# Nanobody design against EthD

The target is the ethyl tert-butyl ether degradation protein EthD from Chloroflexota.

Target sequence: MIVVSMFFPNTNQTKFDNIYYRNSHYKIVRNLLDPLGLVEIEMLAGVSDTSPETPPKYHAITNFKFKSIENVHNAFTQTAKTIIIDSQNFTNTKPLFQISEIIV

Starting nanobody, numbered sequentially along the chain: QVQLVESGGGLVQAGGSLRLSCAASGYTLDNYIVGWFRQAPGKEREGVAAMIISDGTALYADSVKGRFTISRDKGKNTVYLQMDSLKPEDTATYYCAADDLDADYRSKRQWGQGTQVTVSS

Predicted complex (target, then binder):
């Protein structure tokens, strides 16, 4: 299993519409990626740093699961522009991306 | 009651063409994303194509890219799948599904009942 992680940084200037993220963005990315091999999507809202009084480093994290790296490359070649443009409807942050393999 | 009705399936020779229709009743698709899915016997259902209806953004599975075209007619509240250069491996039941982009995340996709496509060698 391969995971693509999309991290939304949390700074003093962060603007983030949680309702759009949870509803409209979720549906857009799920439906765009379904024909491209999406297995599972997980959307995480930041709670805090490990110190509970410290704000989270990321306001949100989206994890996309795929069966193979080939699926990931094809999927994001076709969709990355659309997904990044849609992020402008809910945040002023530039998302960070990482591709990881699930080892356990 | 809101419903999706697929039509246009049938039997066709390899290399031939079919056009599937997905007509919505009881609501407009203006703020929806619509997908085409297919399922062959003994296989998992797979996504084939998807379109954001408001702006026409379309995406295709690799197995059909260049052969299939998704399109929309807003006036008829209908989404189409033009299938060209059909192969025996395209044989499946084809479903359309619609998801309301303005609804709560817990709202479920609306599915049609499916239309059979059979491609003979």
């Amino acid at each position: 299993m391969i995971v693509v992680s999309m991290f939304f940084p949390n700074t003093n200037q962060t603007k983030f519409d949680n309702i759009y993220y949870r509803n409209s963005h979720y549906k857009i990315v799920r439906n765009l990626l379904d024909p491209l091999g999406l297995v599972e999507i997980e959307m995480l809202a930041g709670v805090s740093d490990t110190s509970p009084e410290t704000p989270p480093k990321y306001h949100a994290i989206t994890n996309f699961k795929f069966k193979s790296i080939e699926n990931v490359h094809n999927a994001f070649t076709q969709t990355a522009k659309t997904i990044i443009i849609d992020s402008q409807n809910f945040t002023n942050t530039k998302p960070l991306f990482q591709i990881s393999e699930i080892i356990v | 009651q809101v419903q999706l009705v697929e039509s246009g399936g049938g039997l066709v020779q390899a290399g031939g063409s079919l056009r599937l229709s997905c007509a919505a009743s009881g609501y407009t698709l203006d703020n929806y994303i619509v997908g085409w899915f297919r399922q062959a016997p003994g296989k998992e259902r797979e996504g084939v194509a998807a379109m954001i209806i408001s702006d026409g953004t379309a995406l295709y599975a690799d197995s059909v890219k260049g052969r299939f075209t998704i399109s929309r007619d807003k006036g008829k509240n209908t989404v189409y799948l033009q299938m060209d250069s059909l192969k025996p491996e395209d044989t499946a039941t084809y479903y359309c599904a619609a998801d309301d982009l303005d609804a709560d995340y817990r709202s479920k996709r609306q599915w049609g009942q499916g239309t059979q496509v059979t491609v003979s060698s």

Every structure here, and every gain, loss or tie, is computed rather than measured.

## Round 1: D100N and Y105Q

With D100N and Y105Q in CDR3, predicted binding is weaker than for the starting design, which remains the baseline. There, binder Tyr105 lies against target Arg22 and Tyr26 and makes a backbone hydrogen bond to Asn23, while binder Asp100 makes one to target Lys27. The variant cannot be placed reliably, so losing the aromatic ring is only a plausible cause.

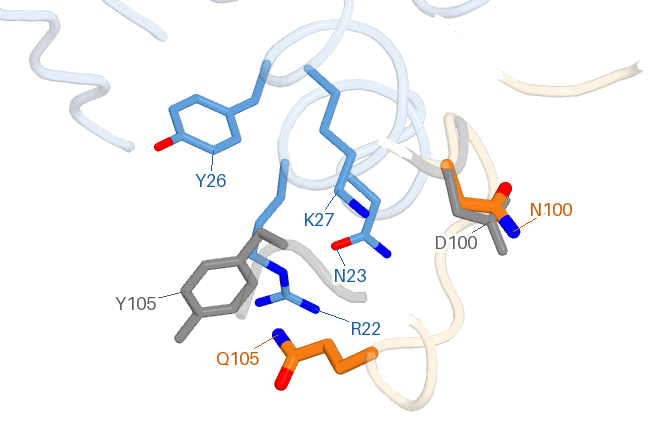
Y105Q and D100N overlaid on the earlier pose, with old side chains gray, new ones orange, and target Arg22, Asn23, Tyr26 and Lys27 blue. Only one of the repeated predictions is pictured each time, with dashes for its possible hydrogen bonds; the description keeps to bonds found in a majority of the models.

## Round 2: L59I and D102T

L59I and D102T are predicted to boost binding greatly, and both enter the baseline. In CDR2, Leu59 rests on target Leu32, Gln78 and Thr79; isoleucine trades Thr79 for the target's Pro35 and Leu36. Branching closer to the backbone may suit this nonpolar patch. Binder position 102 has no consistent contact before or after, which points toward Ile59, although neither swap is isolated.

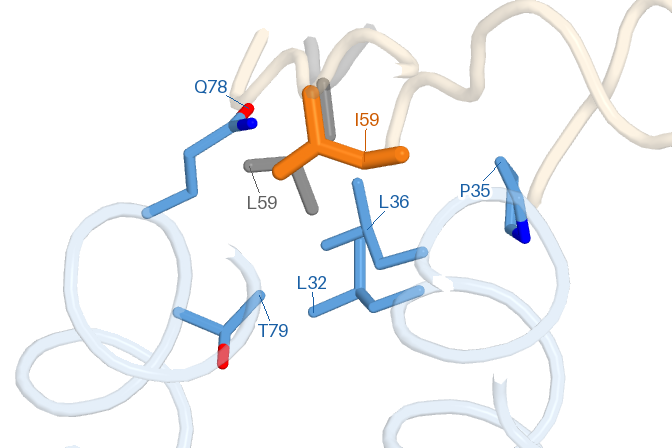
L59I among target Leu32, Pro35, Leu36, Gln78 and Thr79.

## Round 3: I33L and L101Q

Pairing I33L with L101Q underperforms badly in silico. In the baseline, CDR1's Ile33 touches target Asn31 and Leu32, and CDR3's Leu101 covers target Lys27 and Ile28. No trustworthy complex emerges for the variant. Polar glutamine may be a poor partner for those hydrocarbon surfaces, but either swap could be responsible.

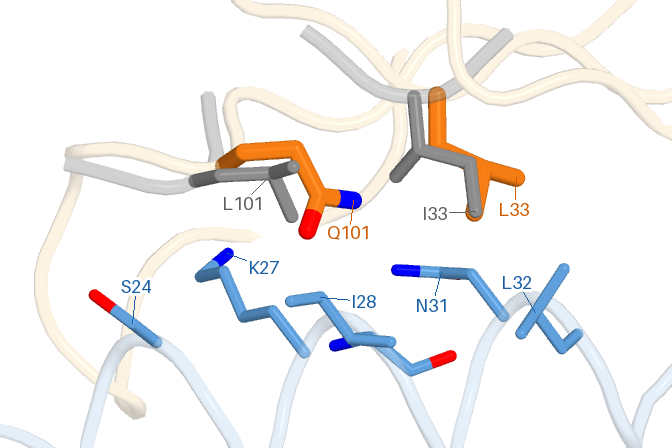
L101Q and I33L with target Ser24, Lys27, Ile28, Asn31 and Leu32.

## Round 4: L101V and A103I

L101V and A103I leave predicted binding about level and are not kept. Valine preserves leucine's packing against target Lys27 and Ile28 and its backbone hydrogen bond to Ser24, suggesting that a smaller hydrophobe suffices. Binder position 103 still only grazes the target, while binder Ile33 shifts from target Leu32 to Ile28.

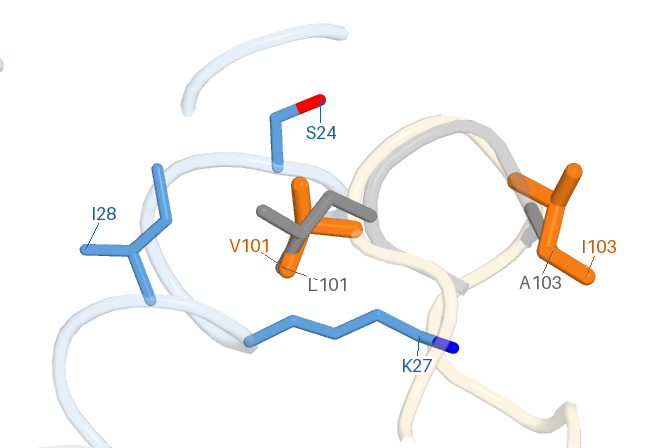
L101V and A103I near target Ser24, Lys27 and Ile28.

## Round 5: S107E

S107E roughly ties in silico, so the baseline stands. Binder Ser107 hydrogen-bonds to target Lys27, whereas glutamate merely brushes it despite the complementary charge. A new backbone hydrogen bond from binder Ala103 to that lysine may compensate.

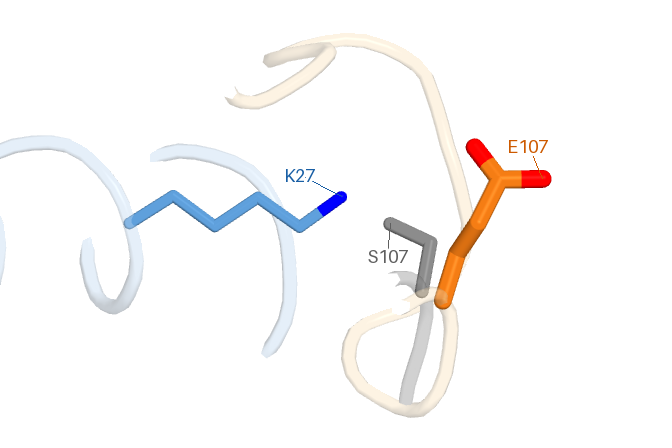
S107E beside target Lys27.

## Round 6: A50D and Y105D

After A50D and Y105D, predicted binding is much weaker. Binder Ala50 sits at the edge of target Asn31 and Pro35, and binder Tyr105 leans on target Arg22 and Tyr26. The variant's placement is uncertain. Removing the ring or partly burying a charge at position 50 could each be costly.

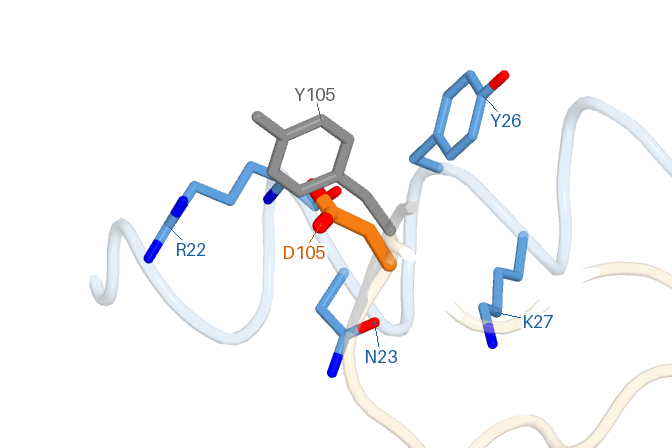
Y105D with target Arg22, Asn23, Tyr26 and Lys27.

## Round 7: I59Q and A103W

I59Q and A103W are predicted to diminish binding sharply. Glutamine replaces the isoleucine covering target Leu32, Pro35 and Leu36, and tryptophan replaces an alanine that scarcely meets target Asn23 and Lys27. Without a dependable structure, polarity on the nonpolar patch and crowding in CDR3 both remain possible explanations.

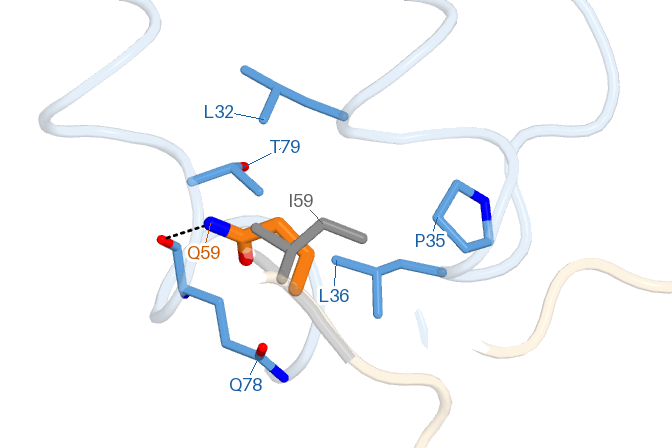
I59Q facing target Leu32, Pro35, Leu36, Gln78 and Thr79.

## Round 8: I59L and D99N

The reversal I59L, combined with D99N, underperforms by a wide margin in silico. Leucine returns to target Thr79 and gives up Pro35 and Leu36. Neutral asparagine keeps binder Asp99's hydrogen bond to target Asn31 but loses the salt bridge and packing with Lys27. Both losses probably matter, and a new hydrogen bond from binder Lys65 to target Asn74 does not rescue the design.

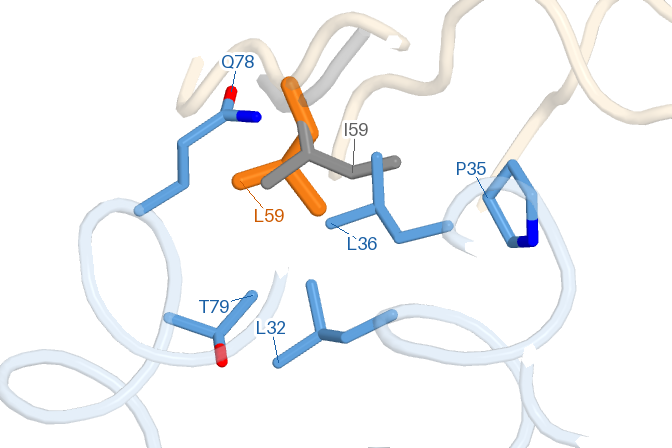
I59L against target Leu32, Pro35, Leu36, Gln78 and Thr79.

## Round 9: D100S and R109F

D100S with R109F makes predicted binding far weaker. Serine retains the backbone hydrogen bond to target Lys27. Binder Arg109 hydrogen-bonds to target Asn31 and forms a salt bridge with Asp34, while phenylalanine only rests against Asn31. This polar site may disfavor a ring that cannot donate a hydrogen bond, though losing Asp100's charge could also contribute. Contacts gained elsewhere do not make up the difference.

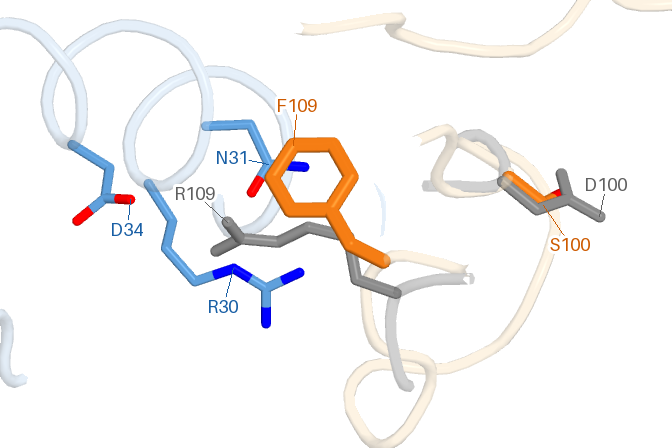
R109F and D100S with target Arg30, Asn31 and Asp34.

## Round 10: S54K and T57S

The CDR2 swaps S54K and T57S outperform the baseline in silico and are carried forward. Binder position 54 has no lasting contact in either form, and position 57 only skims target Thr82. Binder Asp99 gains a salt bridge to target Arg30, but the swapped residues' own contacts do not explain the gain.

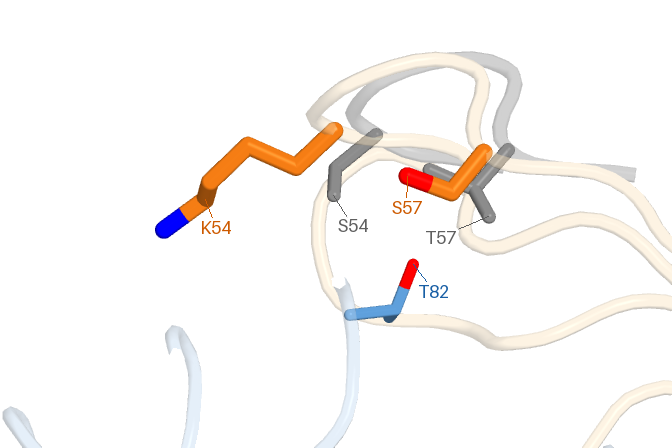
T57S and S54K with target Thr82.

## Round 11: I33V

With I33V, predicted binding is essentially unchanged, and the baseline keeps isoleucine. The shorter valine stays against target Asn31 but no longer reaches Leu32. That contact may be dispensable because binder Ile52 and Ile59 also cover this leucine.

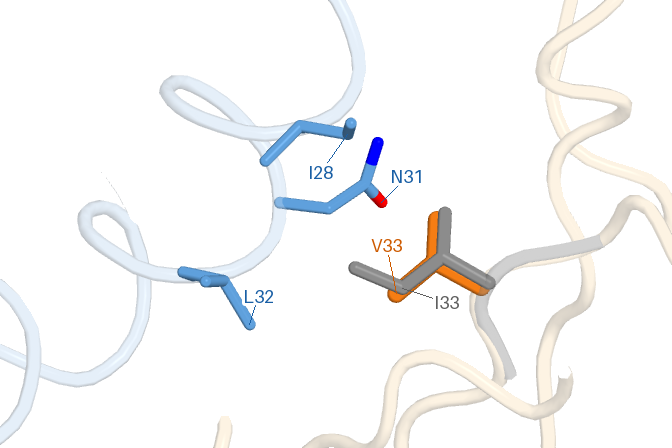
I33V near target Ile28, Asn31 and Leu32.

## Round 12: A58T

A58T performs on a par with the baseline in silico and is set aside. Alanine has no regular target partner, and threonine makes only glancing contact with target Gln78. The bridge from binder Asp99 to target Arg30 disappears at no evident cost, suggesting it is secondary.

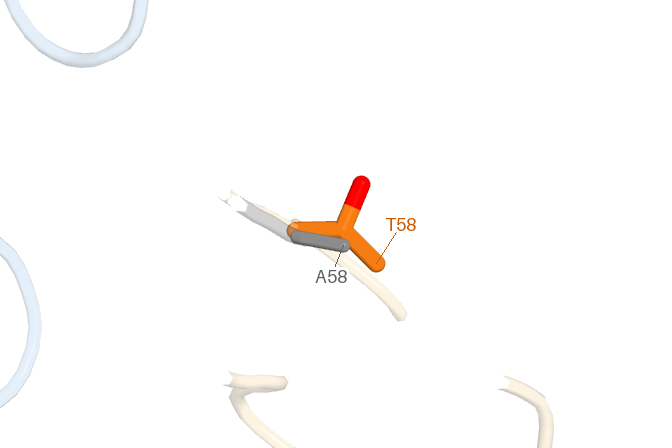
A58T, with no target residue close enough to draw.

## Round 13: D100G and T102I

Together, D100G and T102I are predicted to diminish binding severely. In the baseline, binder Asp100 has its backbone hydrogen bond to target Lys27, and binder Thr102 lightly touches target Ser24. The variant has no reliable binding geometry. Glycine may make CDR3 too flexible, but its effect cannot be separated from that of isoleucine.

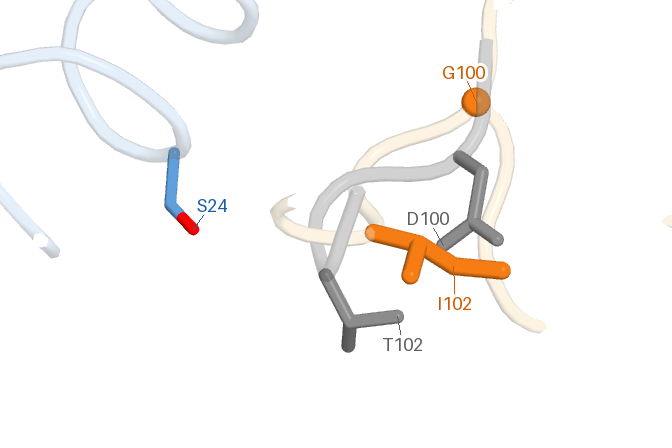
D100G and T102I with target Ser24.

## Round 14: I33L and S107D

I33L plus S107D gives much weaker predicted binding. Leucine keeps the contacts with target Asn31 and Leu32, but aspartate loses serine's hydrogen bond to target Lys27. Binder Asp99 also loses its salt bridge and packing with that lysine. Since Round 5 tolerates losing the serine bond, the disturbance of Asp99 is the likelier cause, whichever swap produces it.

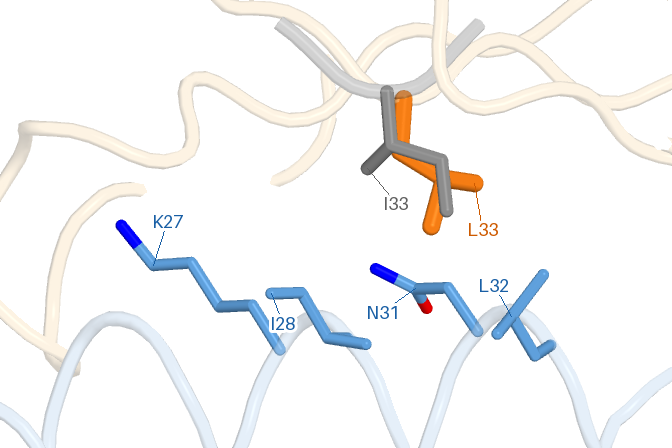
I33L alongside target Lys27, Ile28, Asn31 and Leu32.

## Round 15: I52R

On its own, I52R heavily underperforms in silico. Binder Ile52 nestles against target Ile28 and Leu32, and arginine abandons both for a salt bridge with target Asp86. An ion pair, which must compete with water, apparently cannot replace this hydrophobic packing.

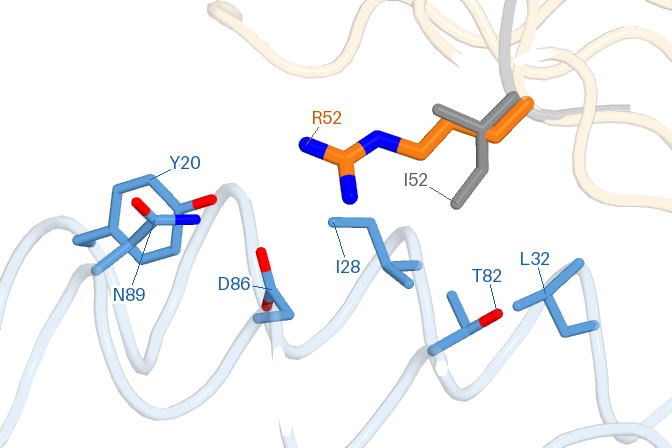
I52R amid target Tyr20, Ile28, Leu32, Thr82, Asp86 and Asn89.

## Round 16: A103S and D104G

A103S and D104G are predicted to diminish binding. Serine adds a hydrogen bond to target Lys27, and glycine retains binder Asp104's backbone bond to it, so the contacts do not explain the decline. A looser loop or less negative charge near the lysine might.

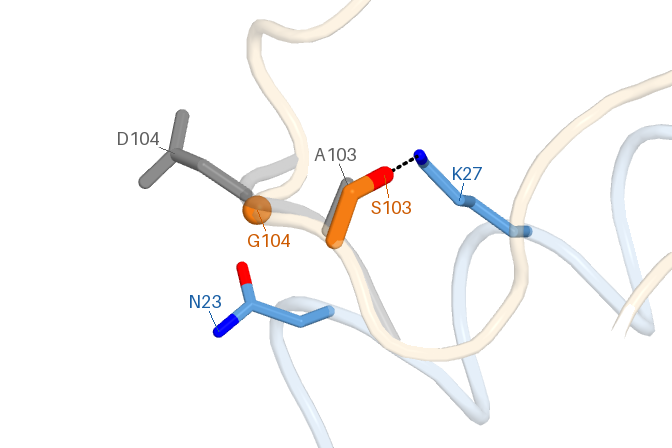
D104G and A103S beside target Asn23 and Lys27.

## Round 17: R109K

With R109K, predicted binding is stronger, and the swap joins the baseline. Lysine keeps the hydrogen bond to target Asn31 and avoids arginine's close approach to the positively charged target Arg30. Relief of that repulsion may outweigh losing the salt bridges from binder Arg109 to target Asp34 and from binder Asp99 to target Arg30.

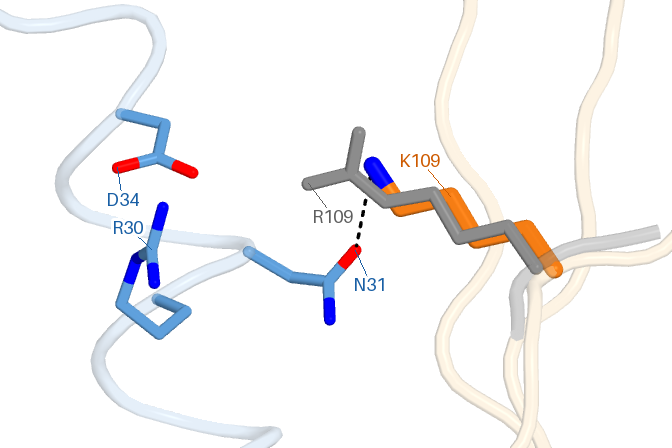
R109K with target Arg30, Asn31 and Asp34.

## The resulting design

The best design carries S54K, T57S, L59I, D102T and R109K. It far outperforms the starting nanobody in silico, and its interface is modelled with confidence.

Final sequence: QVQLVESGGGLVQAGGSLRLSCAASGYTLDNYIVGWFRQAPGKEREGVAAMIIKDGSAIYADSVKGRFTISRDKGKNTVYLQMDSLKPEDTATYYCAADDLTADYRSKKQWGQGTQVTVSS

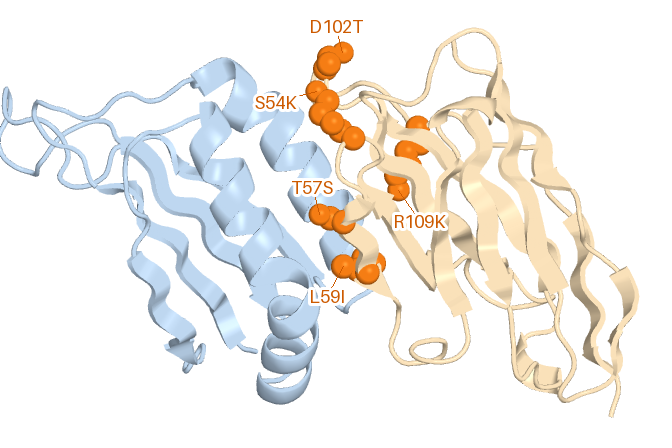
The final complex, with the target pale blue, the binder pale orange and side chains changed from the start as orange spheres.

## What this target wants from a binder

The predictions favor aliphatic side chains over the target's Ile28, Leu32, Pro35 and Leu36: isoleucine at binder positions 52 and 59, leucine or valine at 101, and isoleucine or valine at 33. The evidence is most direct for Ile52, where a lone swap to arginine is very costly.

Among polar contacts, they favor binder Asp99 paired with target Lys27, supported by CDR3 backbone hydrogen bonds. At binder position 109, lysine reaches target Asn31 while staying clear of Arg30. Binder Tyr105 supplies an aromatic face for target Arg22 and Tyr26, and the binder's untested framework residues Tyr60, Asp62 and Lys65 meet target Asn74 and Gln78.

The predictions disfavor designs with glutamine at binder position 59 or 101, leucine at 33, phenylalanine at 109, no ring at 105, or a replacement for Asp99, Asp100 or Asp104. These warnings all come from paired swaps, so individual blame is uncertain. A new salt bridge or hydrogen bond does not guarantee stronger predicted binding, especially when it displaces hydrophobic packing.